# Side-chain swaps in a minibinder against an Xcc1710-like domain-containing protein

The binder covers a surface of the Xcc1710-like domain-containing protein formed by a loop, a short helix and a neighbouring strand, where hydrophobic side chains lie between charged ones. All structures and changes in binding described here come from computation, not measurement.

Target sequence: MKLHPKITVGQYAITGQGPGYVSVNGRRLEHSLIITPLQLDDTWPVARPEDLQTEHLLPLLDFQCDVVLLGTGLRQRFPSPALLRPLIEARIGVEVMDTAAACRTYHILTSEGRAVVAALIVEKPTP

Starting binder, 65 residues: MSERARRAYRIYRAFIDRGMEEELRRLVKEYTPEFPVEDLKEYIELGIFSESMDRLIERLREVLQ

In silico complex, binder last:
Amino acid sequence: MKLHPKITVGQYAITGQGPGYVSVNGRRLEHSLIITPLQLDDTWPVARPEDLQTEHLLPLLDFQCDVVLLGTGLRQRFPSPALLRPLIEARIGVEVMDTAAACRTYHILTSEGRAVVAALIVEKPTP
Amino acid sequence: MSERARRAYRIYRAFIDRGMEEELRRLVKEYTPEFPVEDLKEYIELGIFSESMDRLIERLREVLQ
């Protein structure tokens, strides 16, 4: 799927996504990532949604954001609430969706100026 | 707690208070089979949502009417 965002100079925009990748500012990234308009970490070590652990979510506490969009890969998954609780206790909203939906939602929310972080699991497509 | 969470909780409680927990479980599995029904209460209480949960909650509301 190709998104047609307005690219703002100096910001990270999601410009496309598909099985096995998310495009940021026109570049295909084939690894899970954490993204805001000001920061990109394309080394997030969560290859599959079933590998998600508390240690992977704790770095999100260091962002000054109102909401985390958790993209769970190729399909909608629902992590254990225990994994998400630290975010909620820190007053960070959490929305859970598949990664394609998270990319679209990130585009909408950043276009509205919302303080959002997207944590996107990019699963390798099955053969 | 957000208004979204309060609304969802009221709908959840209506099923429980009317003794319809078995029907609630069946409806969740039917409409949103990927959702772990055992976690529904906690997701609602924590305010963790998704578009598919919003659709589920609306469908549950319609069942109560």

Initially, binder Glu34, Phe35, Pro36, Tyr43 and Met53 surround target Phe78. The binder's third helix lies against target Pro81, and the following loop reaches the target strand. All swaps are in the binder, and each variant is made from and compared with the running best.

## Variant 1

The swap p.Thr32Leu is predicted to be helpful. Threonine in this binder loop has no stable target contact, whereas leucine rests against target Phe78, plausibly because its longer, nonpolar side chain can cover the ring. Binder Ser50 and Ser52 also gain hydrogen bonds to target Gln76. This variant becomes the running best.

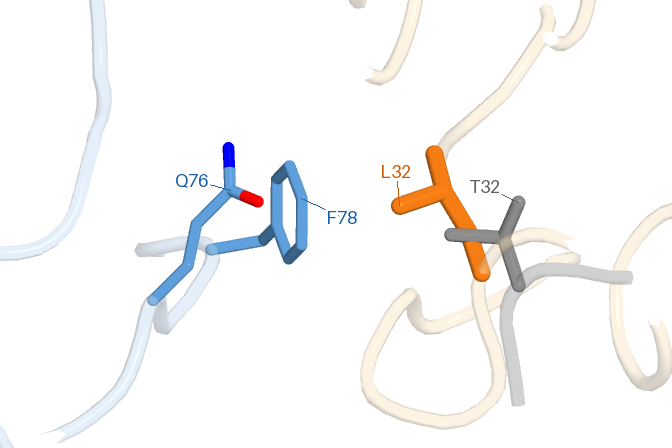
The swap p.Thr32Leu, with the old side chain in gray, the new one in orange and target Gln76 and Phe78 in blue. Only one of the repeated predictions is pictured each time, with dashes for its possible hydrogen bonds; some don't hold up in repeat predictions, and the text doesn't count them.

## Variant 2

Together, p.Ile48Tyr and p.Ser52Lys are predicted to be harmful. In the running best, loop residue Ile48 touches target Leu84, Ile88 and Val94, while Ser52 in helix 4 hydrogen-bonds to target Gln76. The variant cannot be placed reliably on the target, so its contacts offer no explanation. Neither swap is kept.

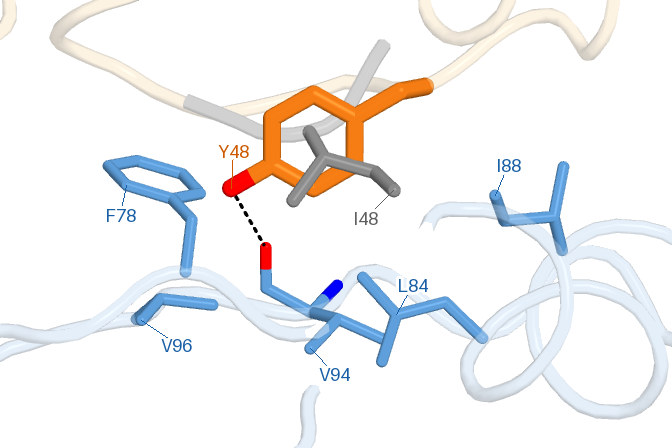
The swap p.Ile48Tyr among target Phe78, Leu84, Ile88 and Val94.

## Variant 3

Combining p.Phe35Leu, p.Asp39Ile and p.Ser50Lys is predicted to be very harmful. The original residues contact target Phe78, Pro81 and Gln76, respectively, so three parts of the interface change at once. The new binding geometry is uncertain, no single swap can be blamed, and the running best stands.

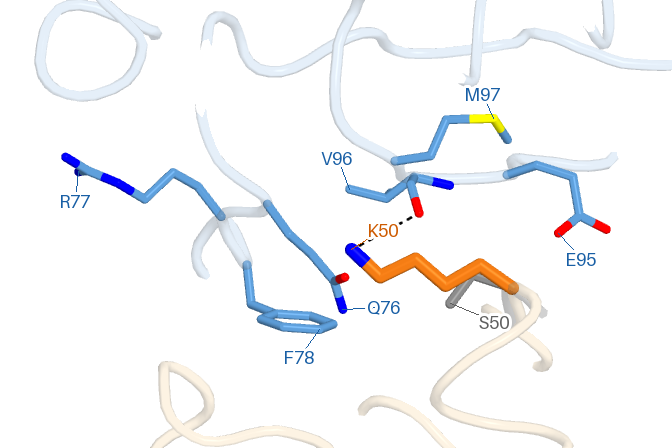
The swap p.Ser50Lys near target Gln76, Arg77 and Glu95.

## Variant 4

The swaps p.Glu34Gly, p.Phe35Met and p.Ile48Tyr are predicted to be helpful as a set, and all are carried forward. Binder residue 34 gives up a salt bridge to target Arg75 and packing against Phe78 for a backbone-to-backbone hydrogen bond with Phe78, which glycine's flexibility may permit. Binder Met35 takes over phenylalanine's contact with that ring. Binder Tyr48 touches target Phe78, Ile88 and Val94 and, unlike isoleucine, hydrogen-bonds to the Val94 backbone.

Elsewhere, the binder's Pro33 backbone bonds to target Gln76, and binder Tyr43 reaches target Leu84. Both serine bonds to Gln76 disappear, as does the salt bridge from binder Arg4 to target Glu95. Tyr48 also occurs in variant 2, so the accompanying swaps evidently matter.

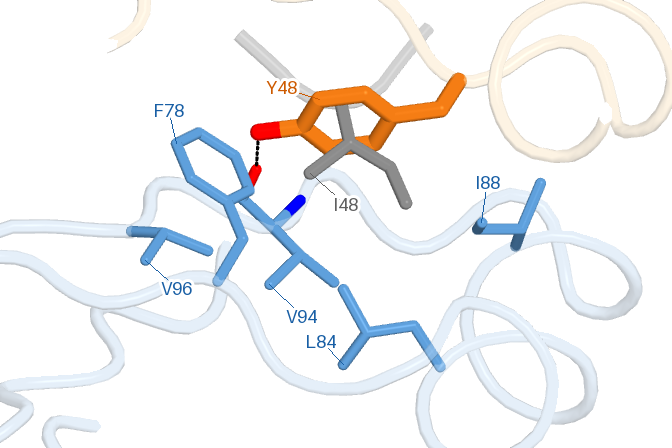
The swap p.Ile48Tyr with target Phe78, Leu84, Ile88, Val94 and Val96.

## Variant 5

Pairing p.Phe49Leu with p.Ser52Lys is predicted to be helpful. Neither old residue holds a steady target contact at this stage. Binder Leu49 now lies against target Arg91 and Ile92 and forms a backbone-to-backbone hydrogen bond with Val94, while binder Lys52 bonds to the target Val96 backbone.

Binder Ser50 and the Glu51 backbone also bond to target Glu95, although this brings two negative charges close together. Fuller engagement of the strand probably outweighs that repulsion. The pair joins the running best, which now contains both swaps of variant 2 in a different setting.

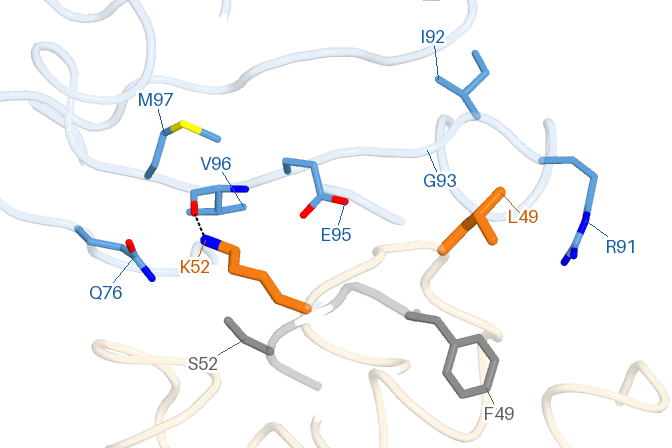
The swaps p.Phe49Leu and p.Ser52Lys beside target Arg91, Ile92, Glu95 and Val96.

## Variant 6

The combination of p.Met35Trp and p.Tyr48Asn is predicted to be very harmful and is dropped. Both original loop residues touch target Phe78. No dependable arrangement emerges for the variant, but tryptophan may crowd the site, and asparagine may be too short and polar to replace tyrosine's ring.

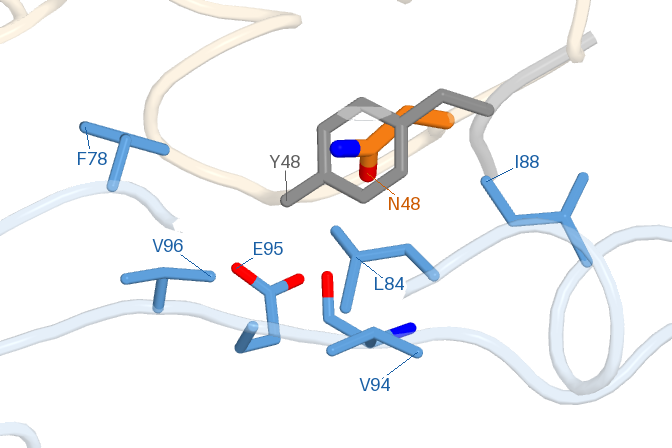
The swap p.Tyr48Asn among target Phe78, Leu84, Ile88 and Val94.

## Variant 7

Introducing p.Leu32Ile, p.Met35Leu and p.Glu42Ile is predicted to be strongly harmful. The first two reshape side chains that cover target Phe78. The third removes the helix 3 charge that pairs with target Arg85. Either change could contribute, but the variant's placement is unresolved, and none is kept.

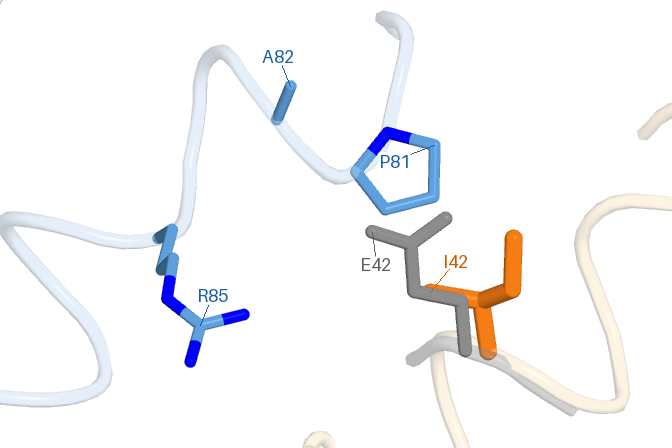
The swap p.Glu42Ile beside target Pro81, Ala82 and Arg85.

## Variant 8

On its own, p.Asp39His is predicted to be harmful. Aspartate in binder helix 3 rests on target Pro81, and histidine keeps that contact while adding Ser80. The contacts do not explain the result, though they show that touching more of the target need not help. Asp39 stays.

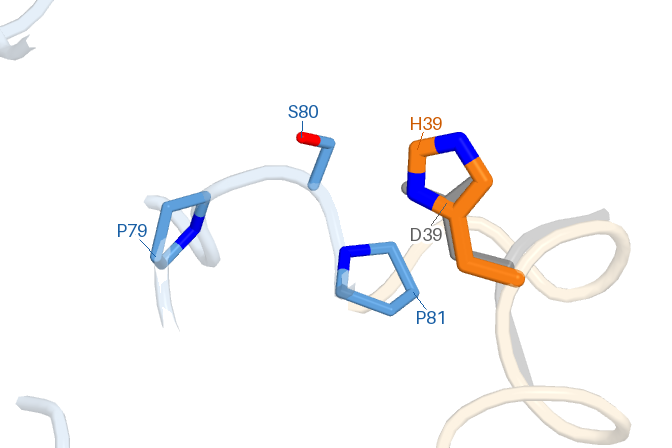
The swap p.Asp39His next to target Pro79, Ser80 and Pro81.

## Variant 9

A variant carrying p.Pro33Ala, p.Glu42Ser and p.Tyr48Arg is predicted to be very harmful to binding and is discarded. Its position on the target is unclear. Alanine may loosen the loop that bonds to target Gln76, serine cannot form the salt bridge to target Arg85, and arginine would bring charge to a hydrophobic patch.

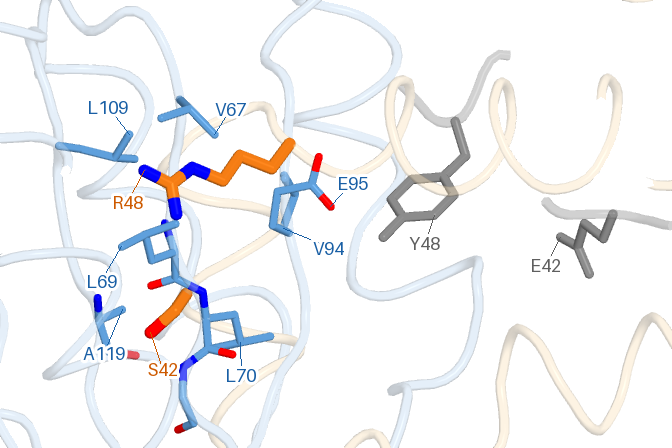
The swaps p.Tyr48Arg and p.Glu42Ser, overlaid on the earlier design's pose, with target Val67, Leu69, Val94 and Glu95.

## Variant 10

The single swap p.Tyr48Phe is predicted to be harmful. Phenylalanine still touches target Phe78, Leu84 and Ile88, but loses both the packing against Val94 and the hydrogen bond to its backbone. Because only the hydroxyl is removed, this suggests that a polar anchor at the ring's tip adds to what hydrophobic contact provides. Tyr48 is retained.

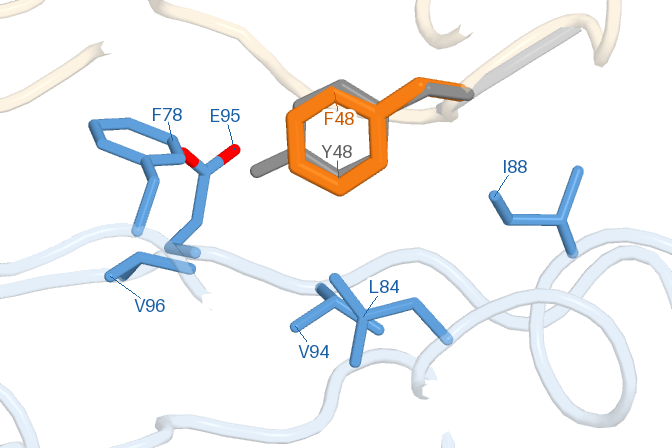
The swap p.Tyr48Phe with target Phe78, Leu84, Ile88 and Val94.

## Variant 11

Jointly, p.Leu32Val, p.Tyr48Val and p.Leu49Phe are predicted to be severely harmful. The valines shorten two side chains that reach target Phe78, and phenylalanine replaces the leucine lying against target Arg91 and Ile92. Poorer packing is plausible, although there is no trustworthy model of the complex. The running best is unchanged.

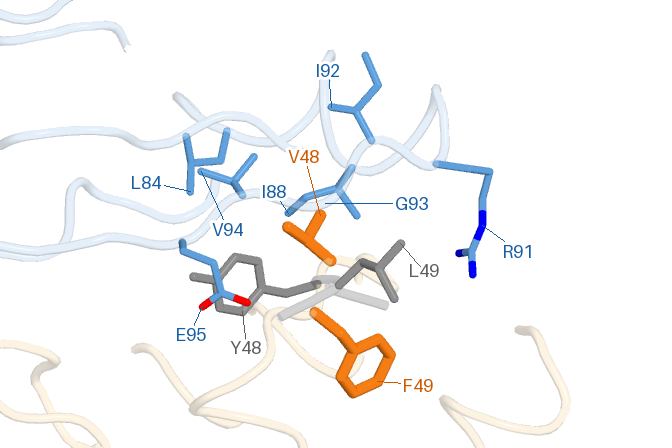
The swaps p.Tyr48Val and p.Leu49Phe, overlaid on the earlier design's pose, near target Ile88, Arg91, Ile92 and Val94.

## Variant 12

The loop swap p.Leu49Lys is predicted to be harmful. The backbone bond to target Val94 survives, but lysine touches Gly93 instead of Arg91 and Ile92. Binder Ser50 loses its bond to target Glu95, while binder Pro33 gains contact with target Gln76. Leucine, which is kept, may fit better because it is branched and carries no positive charge near Arg91.

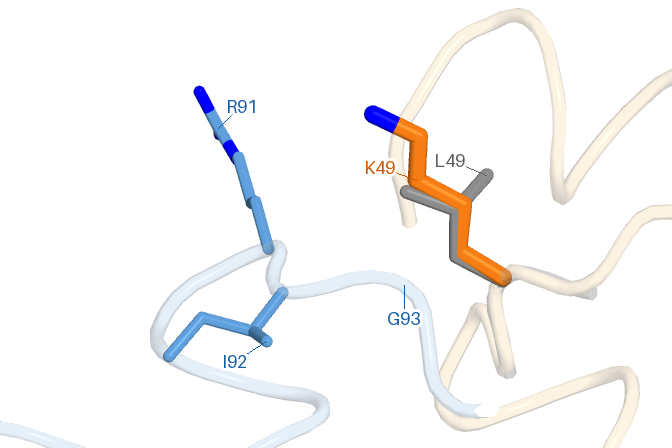
The swap p.Leu49Lys beside target Arg91, Ile92 and Gly93.

## Variant 13

Taken together, p.Leu32Arg, p.Glu42Gln and p.Leu46Gln are predicted to be very harmful. Binder Leu32 covers target Phe78, while Leu46 in helix 3 lies across target Pro81, Arg85 and Ile88. Polar replacements probably suit these surfaces poorly, and binder Gln42 lacks the charge to pair with Arg85. The new contacts are uncertain, and the variant is set aside.

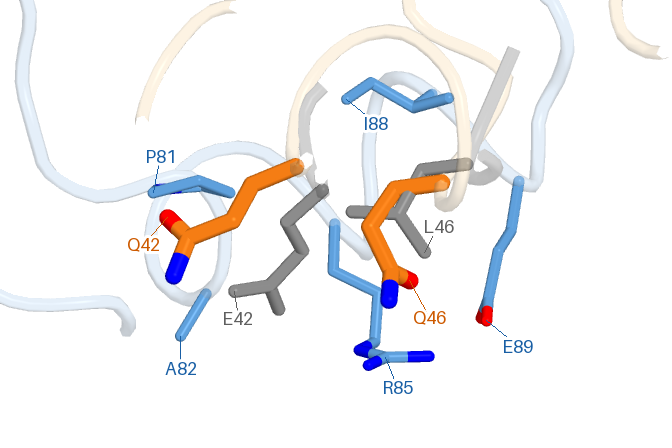
The swaps p.Leu46Gln and p.Glu42Gln, overlaid on the earlier design's pose, near target Pro81, Arg85 and Ile88.

## Variant 14

The pair p.Tyr48Val and p.Glu51Arg is predicted to be strongly harmful and is not kept. Valine touches target Leu84 and Ile88 but no longer reaches Phe78 or Val94. Arginine removes the like-charge pairing with target Glu95, yet makes no lasting contact. Backbone hydrogen bonds from binder Pro33, Gly34 and Leu49 also vanish, suggesting that both contacting loops are unsettled.

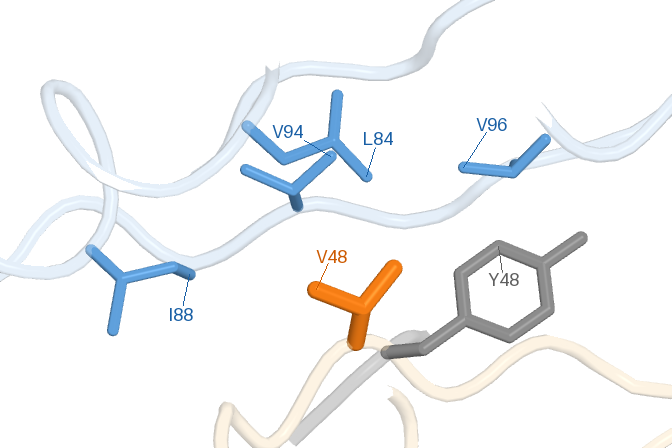
The swap p.Tyr48Val, with the old binder overlaid on the new pose, near target Leu84, Ile88 and Val94.

## Variant 15

Making p.Gly34Leu, p.Met35Trp and p.Ser50Arg at once is predicted to be very harmful. Binder Gly34 and Met35 engage target Phe78, and binder Ser50 bonds to target Glu95. Each replacement is bulkier and might obstruct these close approaches, though the variant has no well-defined placement. All are discarded.

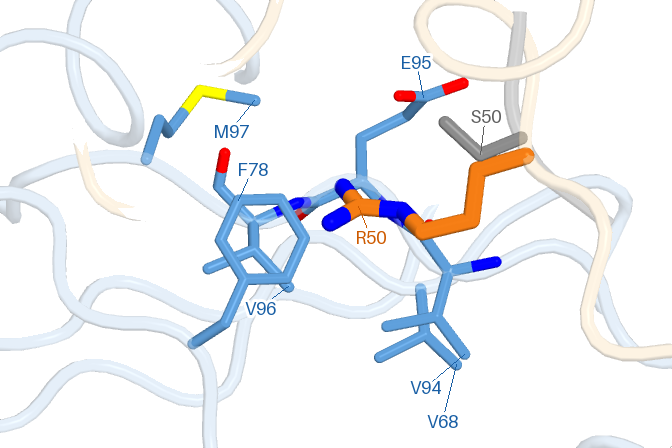
The swap p.Ser50Arg, overlaid on the earlier design's pose, with target Val94, Glu95 and Val96.

## Variant 16

The swaps p.Tyr43Met and p.Tyr48Ile are predicted to be severely harmful. Each tyrosine combines hydrophobic contact with a hydrogen bond to the target backbone, at Pro79 and Val94, respectively. Neither new side chain can donate such a bond, which may be why no reliable complex emerges. Both tyrosines stay.

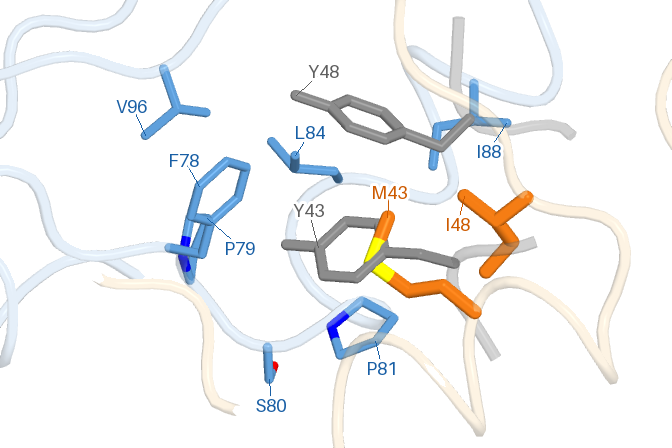
The swaps p.Tyr48Ile and p.Tyr43Met, overlaid on the earlier design's pose, with target Phe78, Pro79, Pro81 and Leu84.

## Variant 17

In combination, p.Asp39Lys and p.Leu46Gln are predicted to be very harmful. Both sites face target Pro81 from helix 3. One swap reverses a charge, and the other makes a hydrophobic contact polar. As in variant 13, Gln46 accompanies an uncertain placement, but neither variant isolates its effect. The running best stands.

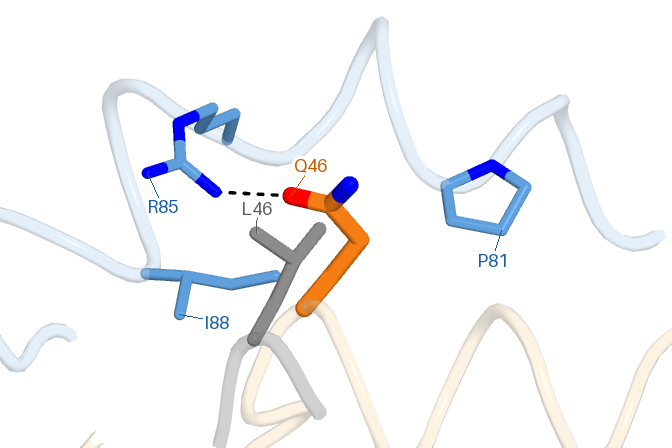
The swap p.Leu46Gln beside target Pro81, Arg85 and Ile88.

## What the predictions favor

The overall best is variant 5, which carries p.Thr32Leu, p.Glu34Gly, p.Phe35Met, p.Ile48Tyr, p.Phe49Leu and p.Ser52Lys. It is predicted to be far better than the start, with a confidently modelled interface.

Final sequence: MSERARRAYRIYRAFIDRGMEEELRRLVKEYLPGMPVEDLKEYIELGYLSEKMDRLIERLREVLQ

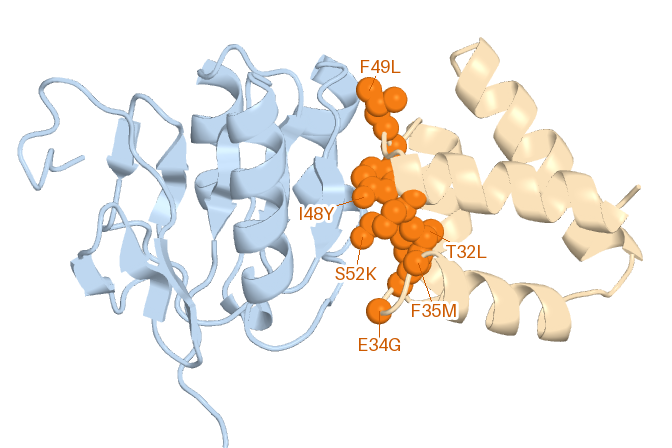
The whole final complex, with the target in pale blue, the binder in pale orange and side chains that differ from the start as orange spheres.

The predictions favor hydrophobic cover over target Phe78, Pro81, Leu84 and Ile88, anchored by hydrogen bonds to the target backbone. Binder Tyr43 and Tyr48 supply both. Single swaps support leucine over threonine at binder position 32, aspartate over histidine at 39, tyrosine over phenylalanine at 48 and leucine over lysine at 49.

Other preferences rest on combined swaps and are less certain. They include small Gly34 and flexible, nonpolar Met35 beside target Phe78, tyrosine at binder position 43, acidic Glu42 opposite target Arg85, and hydrophobic Leu46 against the target helix. Binder residues 49 to 52 add hydrogen bonds along the target strand.

The predictions disfavor combinations that add bulk at binder positions 34 and 35, put polar side chains at 32 or 46, or remove the charge at 42. Every tested replacement of Tyr48, alone or with other swaps, is predicted to be harmful.